# Shaping a minibinder for a Paraburkholderia protein

The target is an organic solvent tolerance-like N-terminal domain-containing protein from Paraburkholderia.

Target sequence: MTKKSLALSLLLSLAVQAHAASAPIHLTLGGAIKNSSRMNITPERSRIDVLVEGAGVITAQGKTVRFYALCNVIDTLDGTKQVEGAGDCELKSTAGGVAYLHYRGDAEHADRGRISIESGTGDFAGISGSVAVEASVNPTKVGKPVFLMEDQRDSASQP

Starting binder sequence: SSMSKKDLVLEYLKKHPDEANIFSDLFLNILKDAEDEEDIEVVSNAPLKILGLTDEELEADVFS

The two are predicted to dock like this:
């Protein structure tokens, strides 16, 4: 009995340590909306399709990579409430590396979601994982909104 | 200083073309077109964060 209890405690400790050892991903992605369209898909729901030309920086696995991004983002709204958001980006580094980034929106928080990135080529090699993100679309008086998305810096900064 | 923050960003990118090539012409034109103080702050924020520059570092480079 005692040996089984010790084994369980060790397994739980290893799981917690493995999770806490994950290196953070820091991401800033900003851009301009190149094209957008909106259509009703039911009387109560609409879909917004957006093409974004962006630039960004990712820091992960001891690397910092700056990149151009081309993104397609699709939002589904029920009235004014977002009920689904998804996007995909192709990233190209200044040195010619390529990677792909995927966004999934939070159904309850229109300005929040999660990105994932898969290991790419060149500068992006070995960069993979996911991180929670927060996004904003900022209108301008020139009529061209500016998009900004950043990783959510740890809100659990309690000692 | 008579230069706005977006003008400083644009000047920095002229001096550093190897850092500028990630920014599309569309985005750079938004920077150029911004005239209102609120717009200037909004459009300058993203490139400064991406370049990893503080306002002080930007000014120091541009006026060096």
């Amino acid at each position: 009995m005692t040996k089984k209890s010790l084994a369980l405690s060790l397994l739980l400790s290893l799981a917690v340590q493995a999770h806490a050892a994950s290196a953070p991903i820091h991401l800033t992605l900003g851009g301009a909306i190149k094209n957008s369209s909106r259509m009703n898909i039911t009387p109560e729901r609409s879909r917004i399709d957006v093409l974004v030309e962006g630039a960004g920086v990712i820091t992960a696995q001891g690397k910092t990579v700056r990149f151009y991004a081309l993104c397609n983002v699709i939002d589904t709204l029920d009235g004014t409430k977002q009920v689904e958001g998804a996007g995909d980006c192709e990233l190209k580094s200044t040195a010619g590396g390529v990677a792909y980034l995927h966004y999934r929106g939070d159904a309850e928080h229109a300005d929040r979601g999660r990105i994932s990135i898969e290991s790419g080529t060149g500068d992006f090699a070995g960069i993979s994982g996911s991180v929670a993100v927060e996004a904003s679309v900022n209108p301008t008086k020139v009529g061209k909104p500016v998009f900004l998305m950043e990783d959510q810096r740890d809100s659990a900064s309690q000692p | 200083s008579s230069m706005s923050k977006k003008d400083l960003v644009l000047e920095y990118l002229k001096k550093h073309p190897d850092e500028a090539n990630i920014f599309s012409d569309l985005f750079l034109n938004i920077l150029k077109d911004a005239e209102d103080e609120e717009d200037i702050e909004v459009v300058s924020n993203a490139p400064l964060k991406i370049l990893g520059l503080t306002d002080e570092e930007l000014e120091a480079d541009v006026f060096s």

All structures and binding effects here are computed rather than measured, and may be mistaken.

## Side chains facing the target's strands

Problem: What does Ser24→Tyr do in a loop of the starting binder?

Solution: It is predicted to be severely damaging. Ser24 hydrogen-bonds to target Glu53, whereas the tyrosine design cannot be placed reliably. Tyrosine keeps a hydroxyl but probably holds it too far out. The starting binder remains the parent sequence.

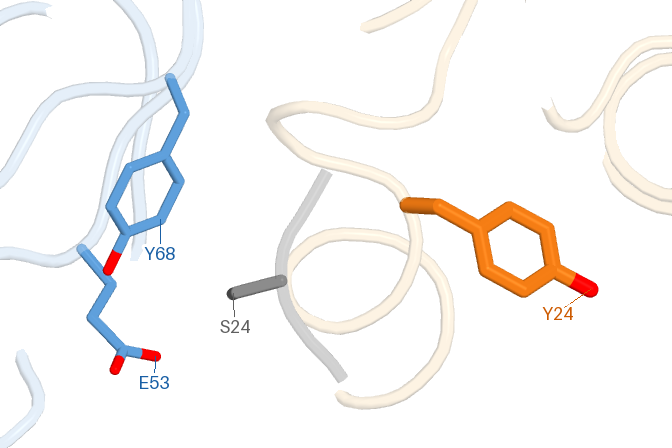
Ser24→Tyr overlaid on the parent pose, with the old side chain gray, the new one orange, and target Glu53 and Tyr68 blue. Throughout, dashed lines are the polar contacts of just the one model drawn; the text follows the consensus of the predictions, so the two can differ.

Problem: How do Asp18→Ala in helix 2 and Ile50→Ser in helix 4 fare together?

Solution: The design ranks far worse and is dropped. In the parent, Asp18 only grazes target Thr94, while Ile50 covers target Ala55 and Gly56. Losing that nonpolar cover may explain why no dependable pose emerges, though the changes are not separated.

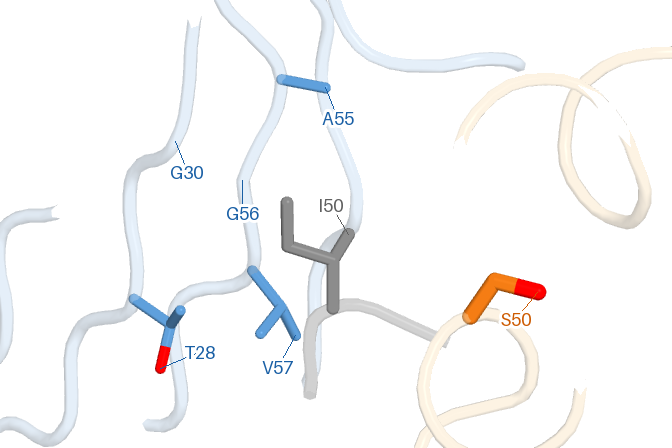
Ile50→Ser overlaid on the parent pose beside target Ala55, Gly56 and Val57.

Problem: What follows from Phe27→Trp in helix 3?

Solution: The modelled interface improves, and Trp27 enters the parent sequence. Phenylalanine only skims target Gly31, Ala32 and Val146; tryptophan rests against target Gly30, Gly31, Ala32 and Ala55. Such small residues leave the strand surface exposed, which plausibly suits a broad ring.

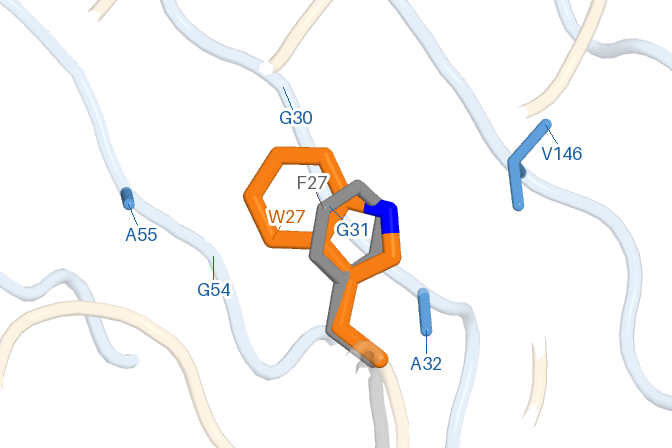
Phe27→Trp beside target Gly30, Gly31, Ala32 and Ala55.

Problem: How does Ala46→Ile in helix 4 compare with this parent?

Solution: It is predicted to strengthen binding and is kept. Alanine scarcely reaches target Gly30 and Leu148, while isoleucine sits against Leu148, probably filling a hydrophobic gap. Elsewhere, binder Asp33 loses contact with target Val142.

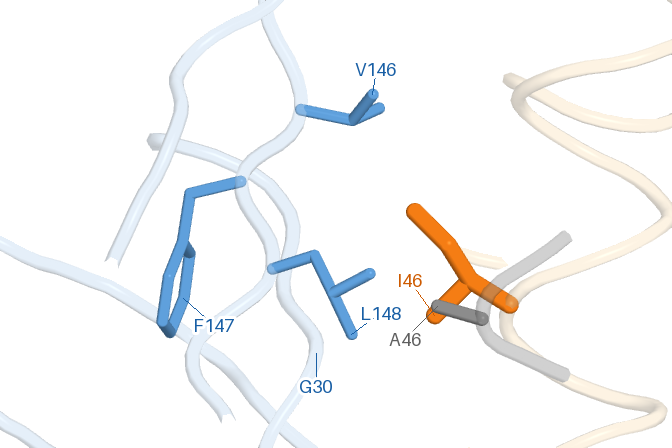
Ala46→Ile near target Gly30, Val146 and Leu148.

## Around the binder's loops

Problem: Does Asp33→Glu in helix 3 make a difference?

Solution: The change is predicted to be tolerated, with no gain, so the parent stands. Either acid forms a salt bridge with target Lys144, suggesting that length matters little here. Binder Trp27 loses contact with target Ala32.

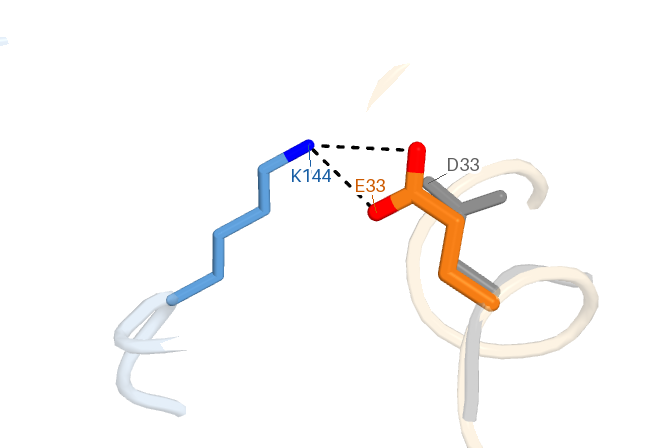
Asp33→Glu beside target Lys144.

Problem: What happens with two loop changes, Ile22→Met and Asp36→Leu?

Solution: The design ranks worse and is set aside. Methionine retains isoleucine's contacts with target Ala55, Arg66, Phe67 and Tyr68, and leucine still meets target Lys141. Binder Lys49 even gains target Thr28, so the contacts do not explain the decline.

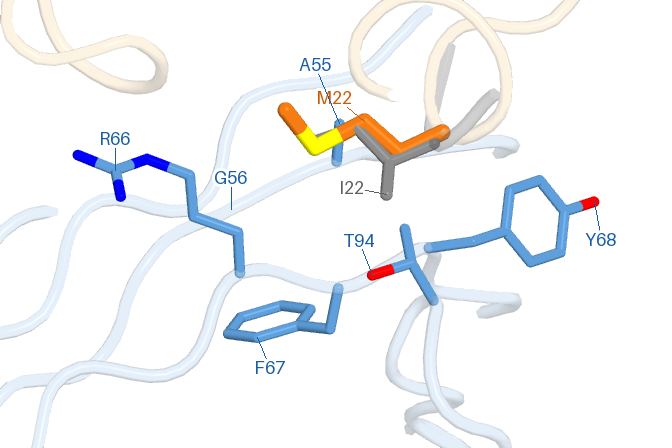
Ile22→Met among target Ala55, Arg66, Phe67 and Tyr68.

Problem: What is the effect of Asn21→Tyr in helix 2?

Solution: It is predicted to weaken binding greatly, so Asn21 stays. Asparagine just brushes target Thr94, and the tyrosine design has no convincing placement. A lightly engaged position may still lack room for a ring.

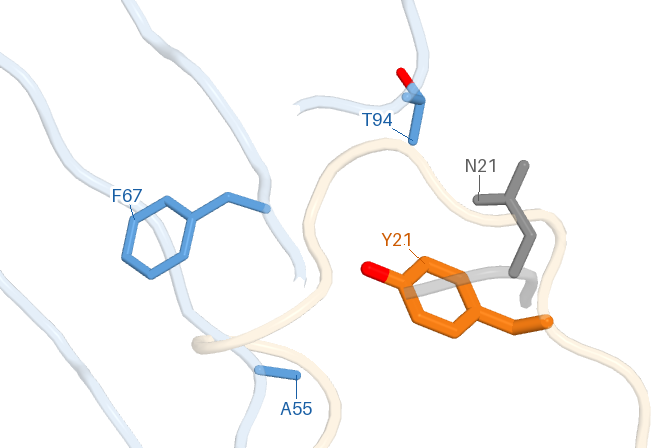
Asn21→Tyr overlaid on the parent pose near target Ala55, Phe67 and Thr94.

Problem: Where does the loop change Gly52→Trp rank?

Solution: About level with the parent, which is retained. Glycine lies at the fringe of target Arg66; tryptophan reaches target Val57 and Thr64, and binder Ile46 gains target Val146. Extra contact need not improve a design.

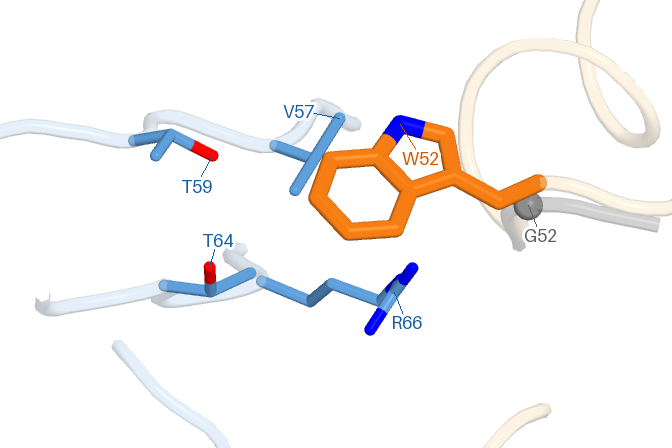
Gly52→Trp beside target Val57, Thr64 and Arg66.

## Aromatic positions and the end of helix 4

Problem: What comes of pairing Leu26→Tyr with Trp27→Phe in helix 3?

Solution: The pair is predicted to be advantageous, and both changes are carried forward. Tyr26 lies against target Ala32 and Lys34, as leucine did. Phe27 keeps tryptophan's contacts with target Gly31 and Ala32 and adds Val146. Binder Ile46 shifts from target Leu148 to Gly30 and Val146, while binder Ile22 loses target Tyr68. Tyrosine's ring may suit the lysine's hydrocarbon stem, but neither change can be credited alone.

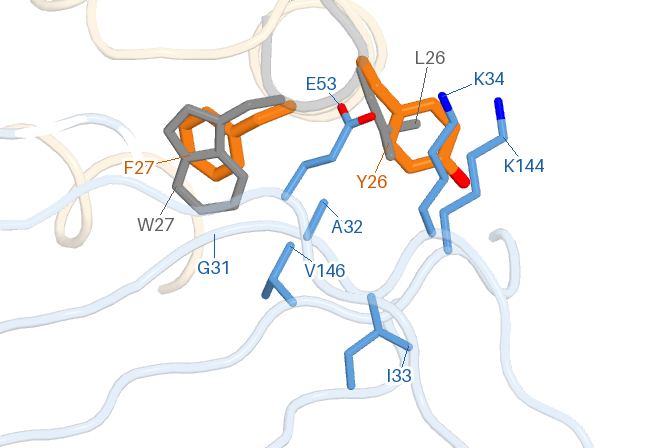
Leu26→Tyr and Trp27→Phe near target Gly31, Ala32, Lys34 and Val146.

Problem: How does Asn21→Tyr behave alongside Leu51→Asp in helix 4?

Solution: The modelled interface deteriorates sharply, leaving no trustworthy pose, and neither change is kept. In the parent, Asn21 grazes target Thr94 and the Leu51 backbone hydrogen-bonds to target Arg66. Tyr21 was already damaging alone, so the aspartate's own effect is unknown.

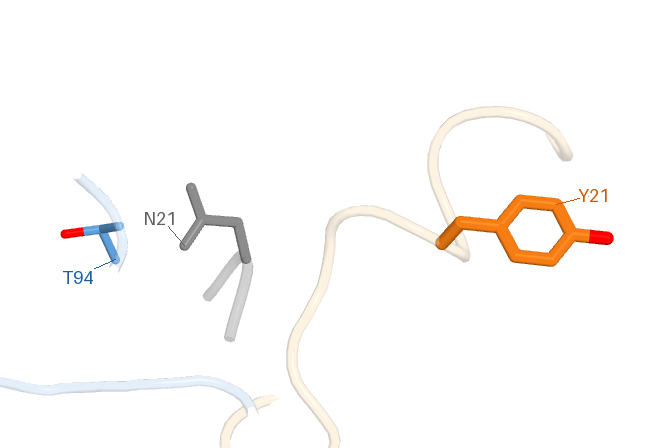
Asn21→Tyr overlaid on the parent pose beside target Thr94.

Problem: What does Phe23→Val do in the loop before helix 3?

Solution: This design ranks far worse and is discarded. Phenylalanine leans on target Ala55, whereas valine makes no lasting contact, probably because it is too short. Binder Phe27 also loses target Ala32, suggesting that Phe23 helps position its neighbours.

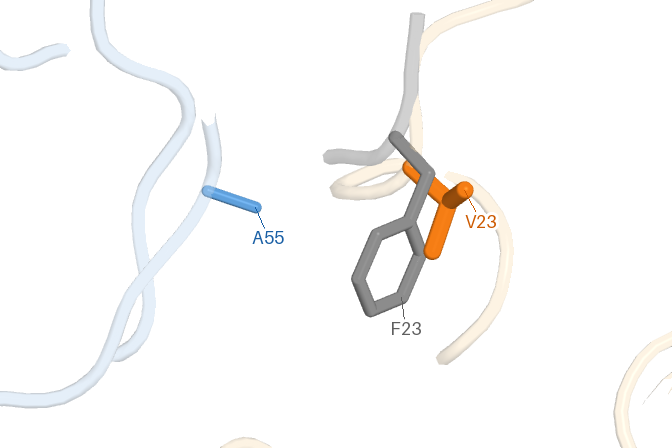
Phe23→Val beside target Ala55.

Problem: How much does Lys49→Gln in helix 4 matter?

Solution: Predicted binding is about unchanged, and the parent keeps lysine. Lys49 contacts target Leu148 and forms a salt bridge with target Glu150; glutamine only brushes these and target Thr28. Binder Ile22 regains target Tyr68. The salt bridge appears dispensable.

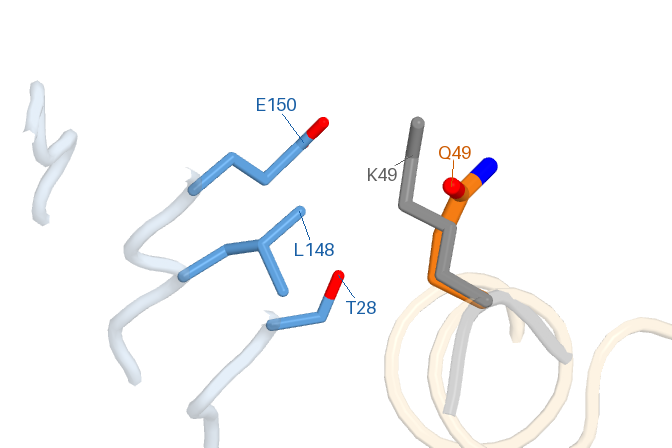
Lys49→Gln near target Thr28, Leu148 and Glu150.

## Along helix 4

Problem: What results from Asp39→Pro, early in this helix?

Solution: The change is predicted to be highly damaging and is rejected. Asp39 nestles against target Thr140 and Lys141 and hydrogen-bonds to the Lys141 backbone. Proline's side chain cannot make that bond, which may be why the design finds no settled pose.

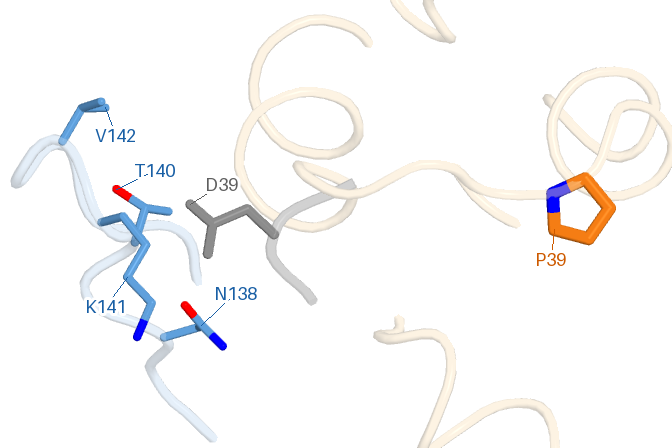
Asp39→Pro overlaid on the parent pose near target Thr140 and Lys141.

Problem: And Asp39→Leu together with Val42→Phe?

Solution: The pair ranks far worse, leaving the parent in place. Leu39 gives up target Thr140 and Lys141, hydrogen bond included, for Asn138. Where Val42 met only target Asn138, Phe42 spreads across Ser136 to Pro139, Val146 and Phe147. Binder Tyr26 gains a hydrogen bond to the target Ile33 backbone and binder Ile46 gains target Leu148, but binder Phe27 loses target Gly31, Ala32 and Val146. The gains apparently cannot offset the losses.

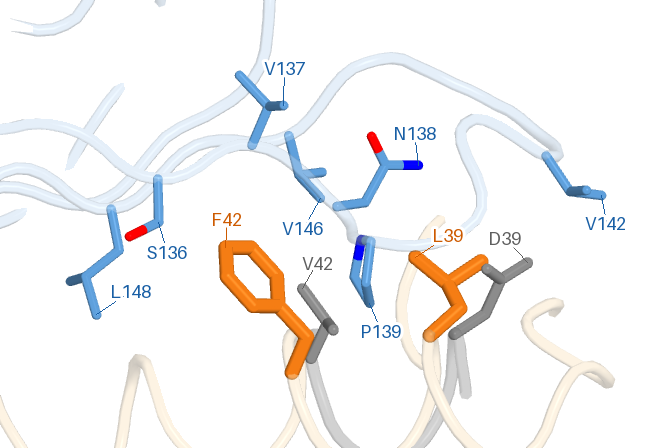
Val42→Phe and Asp39→Leu near target Ser136, Asn138, Pro139 and Val146.

Problem: How does the design respond to Val43→Glu?

Solution: Binding is predicted to weaken drastically, so valine stays. Val43 meets target Val146, and with glutamate the binder's placement becomes uncertain. Burying a charge against a nonpolar side chain is the likely cost.

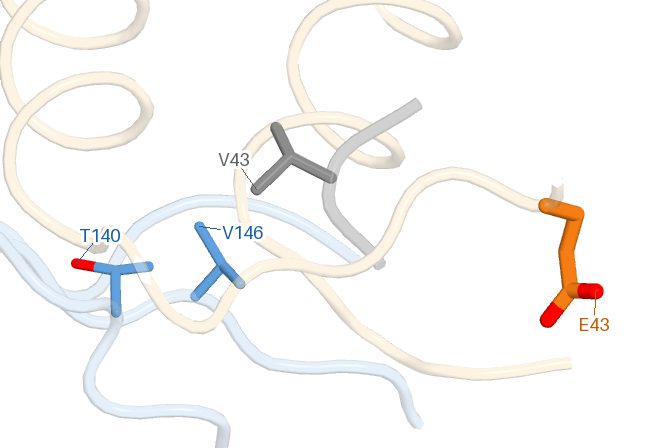
Val43→Glu overlaid on the parent pose beside target Thr140 and Val146.

Problem: What about Ile46→Asn, one turn further along?

Solution: It ranks far worse and is not kept. Isoleucine covers target Gly30 and Val146, while the asparagine design has no reliable pose. A polar amide probably sheds water here without finding hydrogen-bond partners.

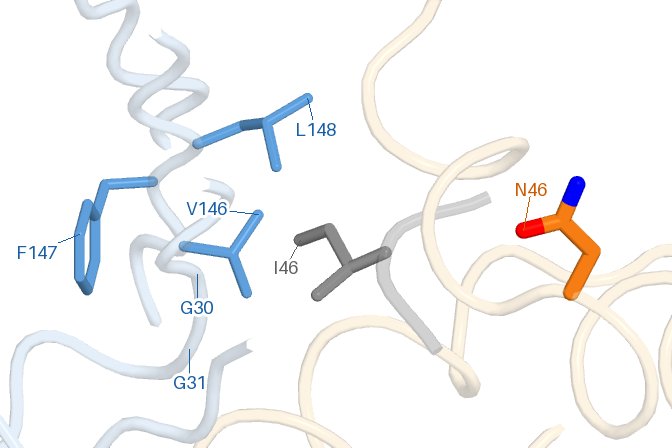
Ile46→Asn overlaid on the parent pose near target Gly30, Val146 and Leu148.

## The nonpolar patch and the periphery

Problem: What does Phe27→Tyr bring to helix 3?

Solution: It is predicted to be tolerated, without benefit, and Phe27 remains. Both rings contact target Gly31, Ala32 and Val146, so the hydroxyl seems to add little. Binder Ile22 gains target Tyr68 and binder Ile46 gains target Leu148, while binder Ser24 loses its hydrogen bond to target Glu53.

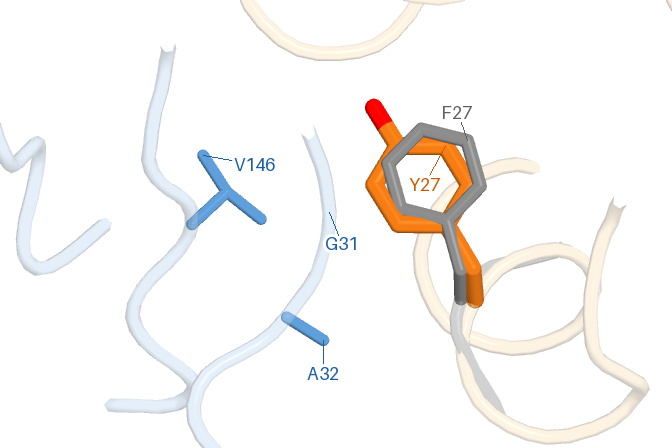
Phe27→Tyr beside target Gly31, Ala32 and Val146.

Problem: How do Ile46→Thr and Leu51→Asp fare in helix 4?

Solution: The modelled interface deteriorates severely, and the pair is dropped. Ile46 had covered target Gly30 and Val146, with the Leu51 backbone bonded to target Arg66; now no clear pose is found. Both changes make a hydrophobic position polar, and either could be responsible.

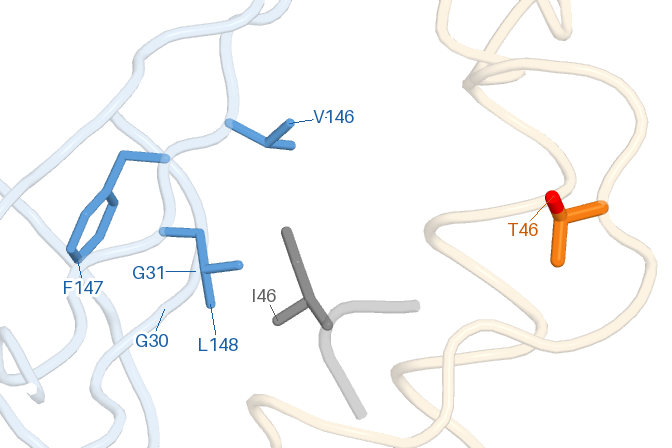
Ile46→Thr overlaid on the parent pose near target Gly30, Val146 and Leu148.

Problem: What follows from Asn21→Ala in helix 2 with Phe63→Leu in helix 5?

Solution: The design ranks about the same, and the parent is retained. Alanine grazes target Thr94 as asparagine did, and neither residue at binder position 63 engages the target consistently. This fits the idea that position 21 accepts small side chains.

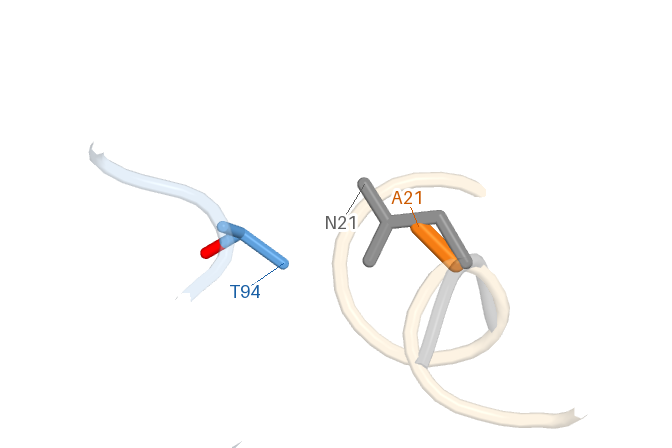
Asn21→Ala beside target Thr94.

## The whole interface

The best design carries Leu26→Tyr and Ala46→Ile, with position 27 back at phenylalanine. It ranks far better than the start, and its interface is predicted with confidence.

Final binder sequence: SSMSKKDLVLEYLKKHPDEANIFSDYFLNILKDAEDEEDIEVVSNIPLKILGLTDEELEADVFS

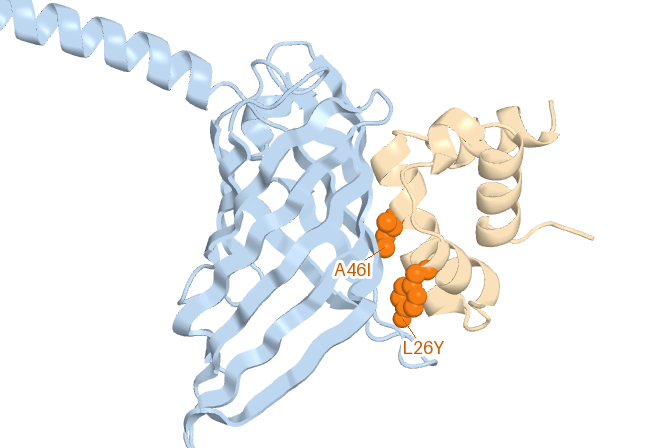
The final complex, with the target pale blue, the binder pale orange, and side chains that differ from the start as orange spheres.

The predictions favor nonpolar cover over the target's strands. On the binder, that means isoleucine at 46, valine at 43 and an aromatic ring at 27, facing target Gly30 to Ala32 and Val146, with Tyr26 and Phe27 as the pairing in the best design. Binder Ile22, Phe23 and Ile50 surround target Ala55, where position 23 appears to need a large side chain.

Among the binder's polar positions, the predictions favor a small serine at 24 beside target Glu53, and aspartate at 39 to bond with the target Lys141 backbone. Binder positions 33, 49, 52 and 63 tolerate the changes tried. The models argue against bulky rings at 21 or 24, charge at 43, a polar side chain at 46, and seeking new contacts at the expense of those made by binder Phe27 and Asp39.